Sequence changes in a nanobody designed against a bacterial YcfA-like protein

Target, the YcfA-like protein: MTKIDKLIARLLAKPKDLTFDELVAIFKSFGFEVGNKGKTSGSRVEFYSEELDISFYTHKPHPSSIVKSYVIKEVIVFLKEKELL

Starting nanobody, numbered sequentially along the chain rather than by an antibody scheme: QVQLVESGGGLVQAGGSLRLSCAASGSLFRIILMGWYRQAPGKQRELVAVITSNGKRYYADSVEGRSTISSDNAKNTVYLQLSSLKPEDTAVYYCNADAVGPSGKRRLYEYWGQGTQVTVSS

Predicted complex (target, then binder):
Amino acid sequence: MTKIDKLIARLLAKPKDLTFDELVAIFKSFGFEVGNKGKTSGSRVEFYSEELDISFYTHKPHPSSIVKSYVIKEVIVFLKEKELL
Amino acid sequence: QVQLVESGGGLVQAGGSLRLSCAASGSLFRIILMGWYRQAPGKQRELVAVITSNGKRYYADSVEGRSTISSDNAKNTVYLQLSSLKPEDTAVYYCNADAVGPSGKRRLYEYWGQGTQVTVSS
Repeated sequence: MTKIDKLIARLLAKPKDLTFDELVAIFKSFGFEVGNKGKTSGSRVEFYSEELDISFYTHKPHPSSIVKSYVIKEVIVFLKEKELL
Repeated sequence: QVQLVESGGGLVQAGGSLRLSCAASGSLFRIILMGWYRQAPGKQRELVAVITSNGKRYYADSVEGRSTISSDNAKNTVYLQLSSLKPEDTAVYYCNADAVGPSGKRRLYEYWGQGTQVTVSS
């Protein structure tokens, strides 16, 4: 398996230690771009696919870099609903 | 809701093979992911293999090249073929499934089997 396939496998196992950087890498592997908008949404993150014209919104984890469990579950459902899994 | 029943565990000599089965039953929303995990004594439960609804398969490094996950849609059953077994593969093996409820909700429901013991002797 490739490095990105291993990251996807980690996501699907619902790990307690998935980092935000790992989540970014996973979304980029599906063709999403990462960005922030607006000054009042400093922690707010958009994962946007221009090809599919869809977005996933979340917040950077704080104070740690660890993605919360409910976010991982939401990402799995999102990817499945968009037929990327 | 979903019920998962594992079978096929047992005692096997190193270098041997086993095929584990997991039958899903009950009220099925939409199973989107099925997989196998294992837990050895004193260790955390770890992924072994997972198969997505679009047929993509993912394996842990520890079993890559020595395991194959497959499904039989007609029987709502997932299989894990283990080969070239080592004593380090001794663990309780659990079937796992993720399902999505009715349309309009993004809630992921997670189901686990009771586990089946695999023991690999030297």

Every structure and binding outcome described here is a computational prediction, not a measurement.

Variant 1. Y58E and L108F change the starting binder. Its Tyr58 (CDR2) lies against target Met1, Asp5, Ile8, Ala9 and Leu12, and its Leu108 (CDR3) against target Lys73, Ile76 and Val77. The predicted effect is a large reduction in binding. No reliable complex emerges. Glutamate may suit a largely nonpolar patch poorly, or phenylalanine may crowd the target helix.

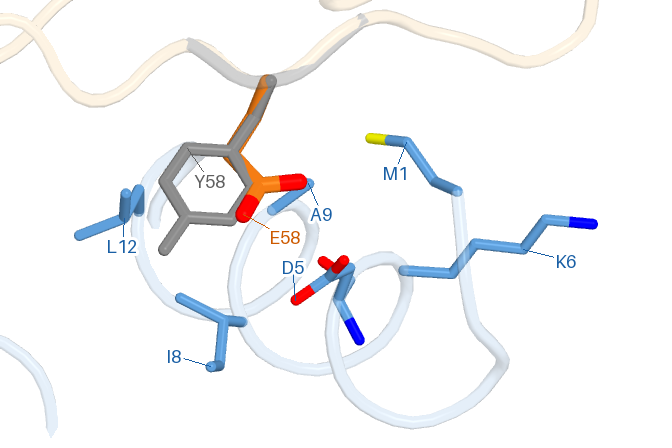
Y58E laid onto the earlier pose near target Met1, Asp5, Ile8, Ala9 and Leu12, with the old side chain gray, the new one orange and target residues blue. The close-ups each come from a single predicted structure, whose polar contacts are dashed; the description keeps to bonds found in a majority of the models.

Variant 2. The changes are L33R, S53A and R107M. Binder Leu33 (CDR1) contacts target Leu12, Ser53 (CDR2) hydrogen-bonds to target Lys80, and Arg107 (CDR3) grazes target Val77. Predicted engagement of the target wanes sharply. The binder's placement is uncertain. A charge beside Leu12 and the missing serine hydroxyl are both plausible causes.

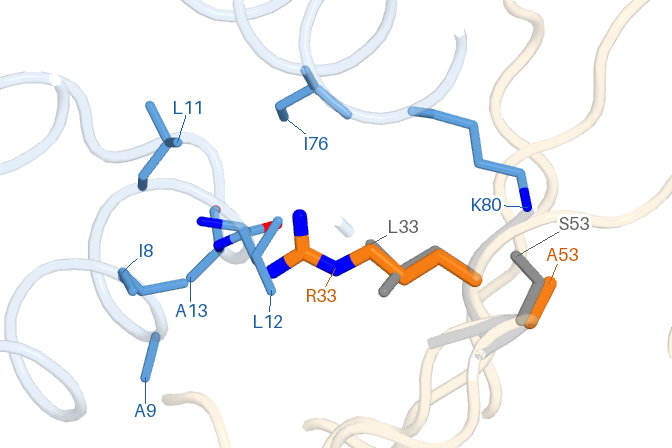
L33R and S53A laid onto the earlier pose near target Leu12, Ile76 and Lys80.

Variant 3. S53D, N54Y and Y58K all fall in CDR2. Ser53 bonds to target Lys80, Asn54 contacts the target's terminal Leu85 and bonds to its backbone, and Tyr58 covers the target's N-terminal patch. Predicted recognition is much poorer than in the running best. With no dependable pose, the cause is unresolved, although the changes disturb several neighboring contacts at once.

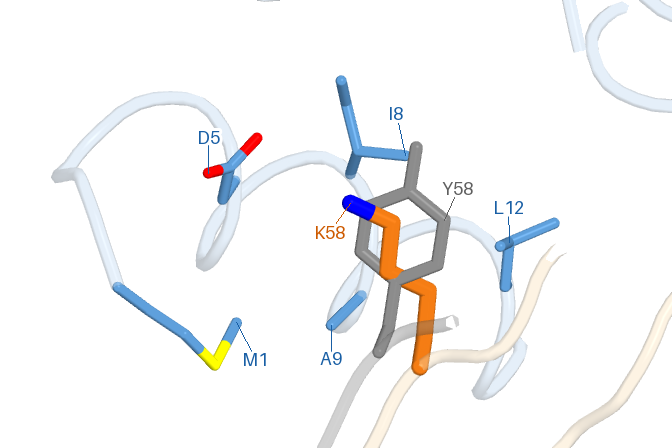
Y58K beside target Met1, Asp5, Ile8, Ala9 and Leu12.

Variant 4. S53A, Y58F and E110D each trim a side chain. Ser53 bonds to target Lys80, Tyr58 lies across target Ile8 and its neighbors, and Glu110 (CDR3) forms a salt bridge with target Lys14. Modelled binding drops steeply. The complex cannot be placed with confidence. Though conservative, the changes remove hydroxyls and shorten an acid's reach, which may matter collectively.

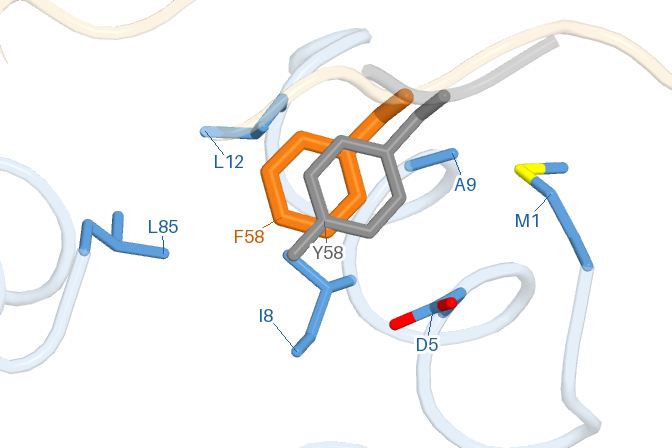
Y58F beside target Met1, Asp5, Ile8, Ala9 and Leu12.

Variant 5. S53Q, Y58R and E110W replace the same residues, which meet target Lys80, the N-terminal patch and Lys14, respectively. The combination is a major setback for predicted binding. No trustworthy pose results. Tryptophan cannot form a salt bridge, and glutamine and arginine may fit poorly, but their effects are not separable.

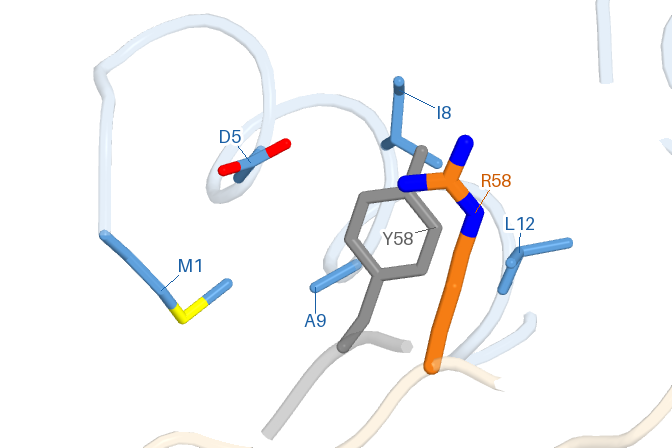
Y58R beside target Met1, Asp5, Ile8, Ala9 and Leu12.

Variant 6. R30S replaces a CDR1 arginine that has no persistent target contact. The binder is predicted to outperform the running best, and the change is carried forward. Ser30 makes no lasting contact either, but binder Val50 now meets target Leu12, and Glu110 switches its salt bridge from target Lys14 to Lys73. Removing positive charge near a lysine-bearing surface may help, although the contacts do not explain the gain directly.

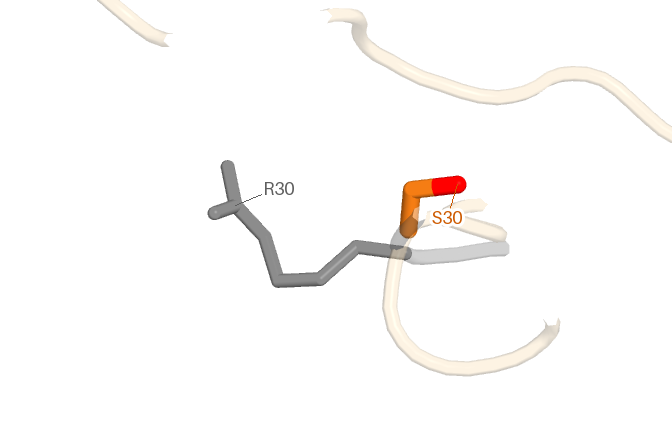
R30S, with no target residue close enough to be drawn.

Variant 7. The changes are T52S and L108P. Binder Thr52 (CDR2) rests on target Leu85, and Leu108 on target Lys14, Lys73, Ile76 and Val77. The prediction is for greatly reduced binding. No credible complex forms. Both replacements remove nonpolar surface, and proline may also distort CDR3.

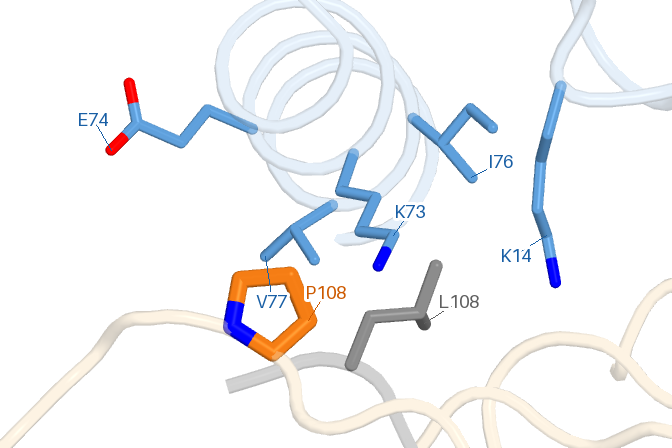
L108P beside target Lys14, Lys73, Ile76 and Val77.

Variant 8. L33I and N54F are combined. Binder Leu33 now only brushes target Leu12 and Ile76, while Asn54 contacts target Leu85 and bonds to its backbone. Computed engagement wanes markedly. The pose is unreliable. Phenylalanine lacks asparagine's hydrogen-bonding amide, a possible cause, though isoleucine's branching may also contribute.

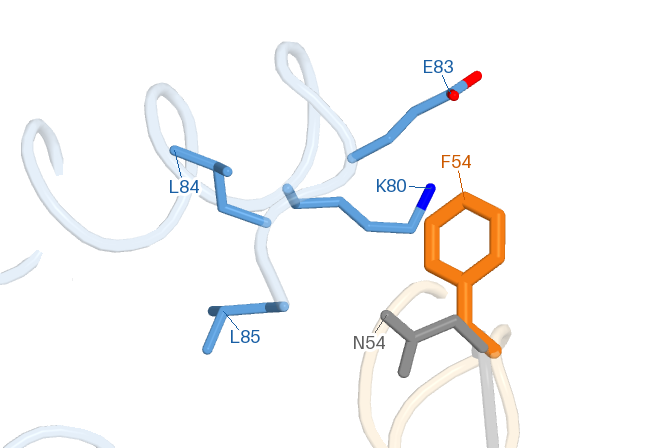
N54F beside target Lys80, Glu83, Leu84 and Leu85.

Variant 9. L33S and Y59S replace a leucine lightly touching target Leu12 and Ile76 and a CDR2 tyrosine resting on target Met1. Predicted recognition is poorer than in the running best. Ser33 has no stable contact, and Ser59 only grazes target Met1 and Ala9. Binder Tyr37 gains a bond to the target Leu12 backbone, but Thr52 loses its packing on target Leu85 and Glu64 on Met1. The serines probably leave nonpolar surface less well covered.

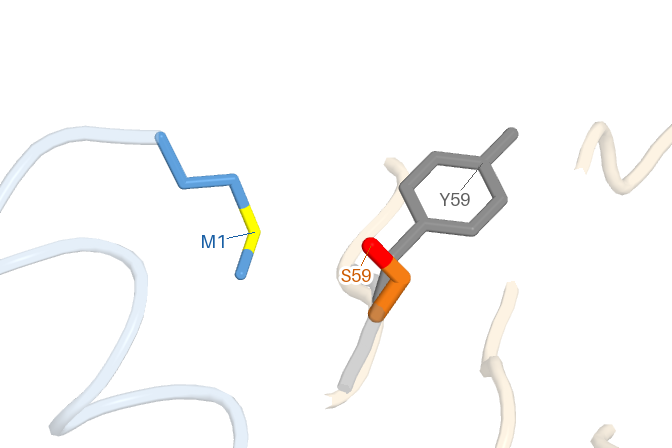
Y59S beside target Met1.

Variant 10. The changes are L33I, T52Y and R57Y. Leu33 skims target Leu12 and Ile76, Thr52 contacts target Leu85, and Arg57 (CDR2) just reaches target Met1. Expected binding drops substantially. No pose is well supported. Tyrosine may be too bulky beside Leu85, but it is not tested alone.

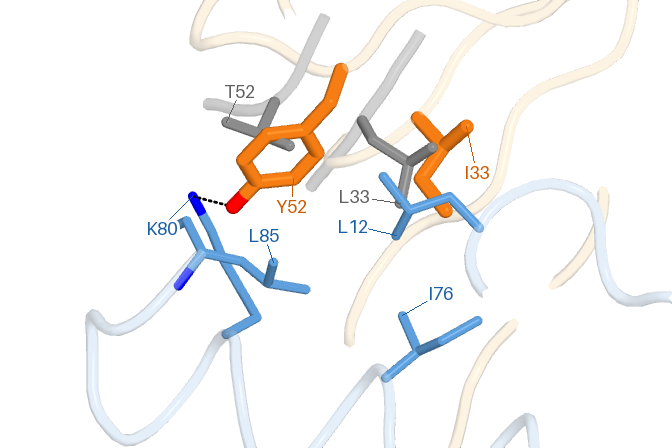
T52Y and L33I beside target Leu12, Ile76, Lys80 and Leu85.

Variant 11. Y58I alone replaces the ring spanning target Met1, Asp5, Ile8, Ala9 and Leu12. It is a setback for predicted binding. Ile58 reaches only Ile8 and Ala9. Binder Tyr37 gains a bond to the target Leu12 backbone, while binder Leu47, Asn54 and Asp61 lose packing on target Ala9, Leu85 and Lys6, respectively. In this setting, the smaller side chain apparently leaves the patch underfilled.

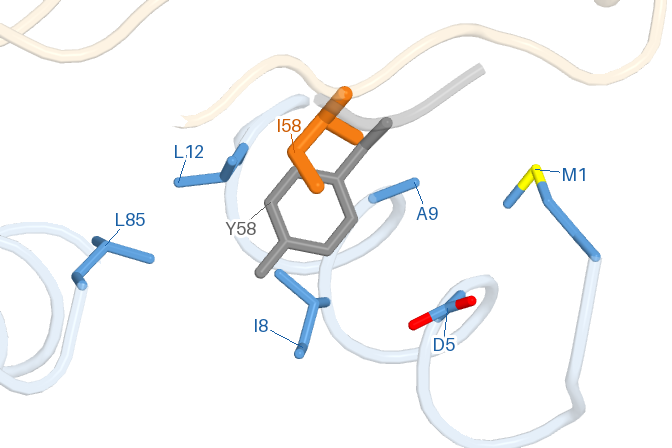
Y58I beside target Met1, Asp5, Ile8, Ala9 and Leu12.

Variant 12. I32T and R106A are paired. Binder Ile32 (CDR1) lies against target Lys80, while Arg106 (CDR3) contacts target Val77 and forms a salt bridge with target Glu81. The binder is predicted to underperform the running best. Thr32 still meets Lys80, but Ala106 scarcely reaches Val77 or Glu81, and binder Val50 leaves target Leu12. The lost salt bridge is a likely contributor, though not an isolated one.

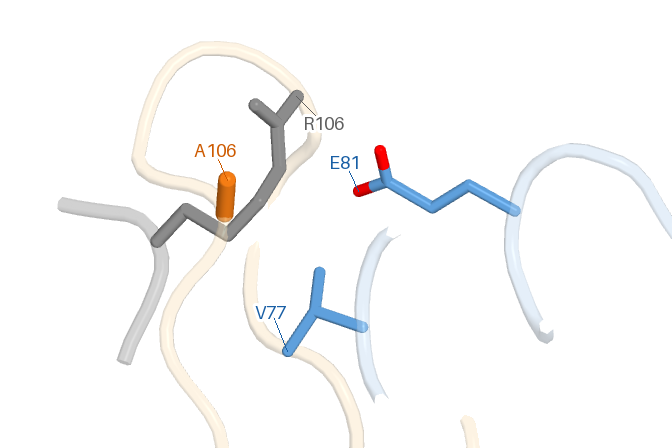
R106A beside target Val77 and Glu81.

Variant 13. The changes are S53A, N54H and E110T. Ser53 bonds to target Lys80, Asn54 to the target Leu85 backbone, and Glu110 contacts target Lys14 while pairing with Lys73. Binding is predicted to be strongly reduced. His54 keeps the backbone bond and also touches target Glu83, but Ala53 has no consistent contact and Thr110 only brushes Lys14. Binder Tyr37 and Asp61 lose packing on target Ala13 and Lys6. The missing polar links to the lysines may explain the decline.

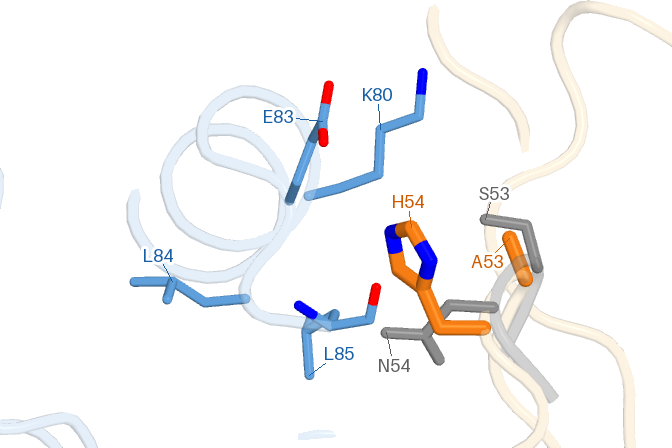
N54H and S53A beside target Lys80, Glu83, Leu84 and Leu85.

Variant 14. L33A, K56R and Y58I are combined. Leu33 grazes target Leu12 and Ile76, Lys56 (CDR2) bonds to the target Leu84 backbone, and Tyr58 covers the N-terminal patch. Predicted engagement intensifies greatly, and all three changes are carried forward. Arg56 forms a salt bridge with target Asp5 and lies against Ile8, Ile58 contacts target Met1, Asp5 and Ile8, and Ala33 lightly touches Leu12. Binder Ile32 gains target Ile76 and Leu85, and Ser53 takes over from Asn54 in bonding to the Leu85 backbone. Binder Leu47 and Asp61 lose packing on target Ala13 and Lys6. Because Y58I alone is unfavorable, the gain depends on one or both accompanying changes. The smaller side chains may let the binder settle differently, with arginine reaching Asp5.

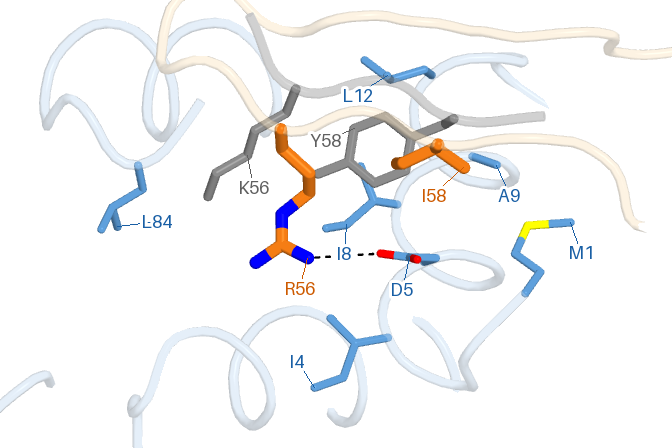
Y58I and K56R beside target Met1, Ile4, Asp5, Ile8 and Leu84.

Variant 15. The changes are S30E and A99V. Binder Ser30 now just reaches target Lys80, and Ala99 (CDR3) has no regular target contact. Predicted recognition improves over the running best, and both changes are retained. Glu30 forms a salt bridge with Lys80, while Val99 stays out of steady contact. Binder Ser53 now packs against Lys80, Asn54 bonds to the target Glu83 backbone, and Ile32 loses target Leu85. The charge pair is the likelier cause and fits the earlier benefit of removing Arg30, but an indirect effect of valine remains possible.

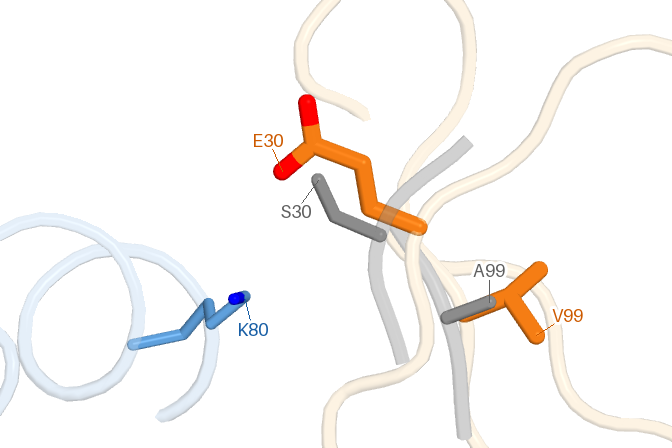
S30E and A99V, shown with target Lys80.

Variant 16. T52V, S53T and L108I are combined. Thr52 contacts target Leu85, Ser53 meets target Lys80 and bonds to the Leu85 backbone, and Leu108 spans target Lys14, Lys73, Ile76 and Val77. Computed binding drops sharply. Val52 retains Leu85, but Thr53 only grazes it, and Ile108 keeps just Ile76 and Val77. Binder Asn54 loses its bond to target Glu83. Branching near the backbone at positions 53 and 108 may spoil a close fit.

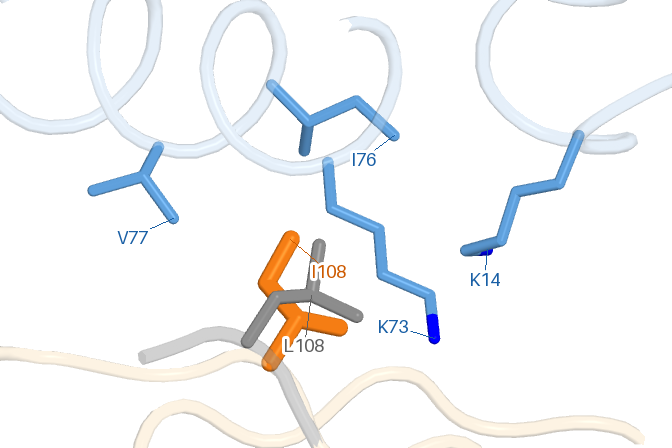
L108I beside target Lys14, Lys73, Ile76 and Val77.

Variant 17. S53G and D98G remove the serine that meets target Lys80 and Leu85 and a CDR3 aspartate that pairs with target Lys14. Together they are a severe setback for predicted binding. Gly53 hardly reaches Leu85, and Gly98 has no sustained contact. Binder Ile31 gains a backbone bond to target Lys80 and Asp61 a salt bridge with target Lys6, but Val50 leaves target Leu12 and Leu108 leaves Val77. Lost polar anchors and more flexible loops are plausible causes.

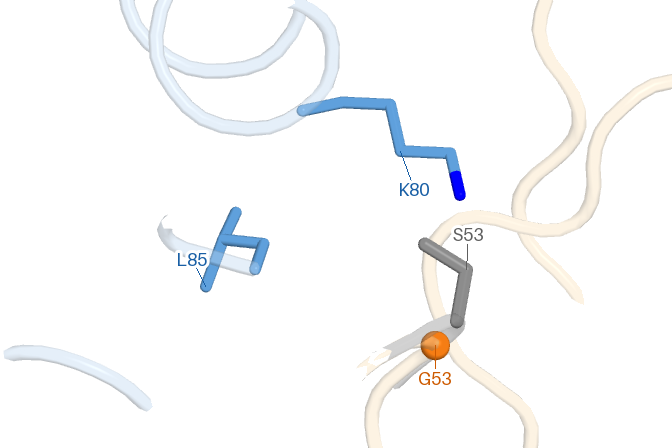
S53G beside target Lys80 and Leu85.

The best design overall is variant 15, which differs from the start by R30E, L33A, K56R, Y58I and A99V. Its interface is modelled with confidence, and its predicted binding is far better than that of the starting nanobody.

Final sequence: QVQLVESGGGLVQAGGSLRLSCAASGSLFEIIAMGWYRQAPGKQRELVAVITSNGRRIYADSVEGRSTISSDNAKNTVYLQLSSLKPEDTAVYYCNADVVGPSGKRRLYEYWGQGTQVTVSS

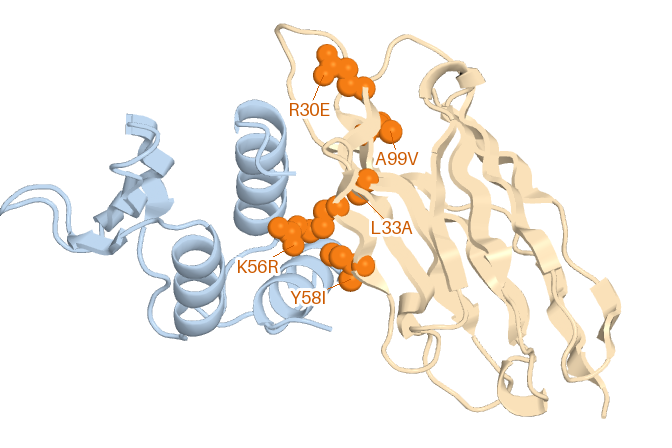
The final complex, with the target pale blue, the binder pale orange and side chains that differ from the start as orange spheres.

The predictions favor a binder that covers the nonpolar faces of the target's helices and pairs with the charges around them. Binder Ile58 covers target Met1 and Ile8, Ala33 and Val50 meet target Leu12, and Ile32 and Leu108 cover target Ile76, with Leu108 extending to Val77. Isoleucine at 58 is favored only alongside Ala33 and Arg56. Acidic side chains suit binder position 30, facing target Lys80, and positions 98 and 110, facing target Lys14. Arginines suit positions 56 and 106, opposite target Asp5 and Glu81. At the target's C-terminus, the models favor the compact polar run of binder Thr52, Ser53 and Asn54, which packs against Leu85 and hydrogen-bonds to the exposed backbone.

The predictions disfavor arginine at binder position 30 and shortening Tyr58 to isoleucine on its own. They also argue against charges at 33 or 58, aromatic rings at 52 or 54, removing the charge at 98, 106 or 110, and replacing Ser53 or Leu108. These latter cautions come from combined changes, so the cost of each one alone remains uncertain.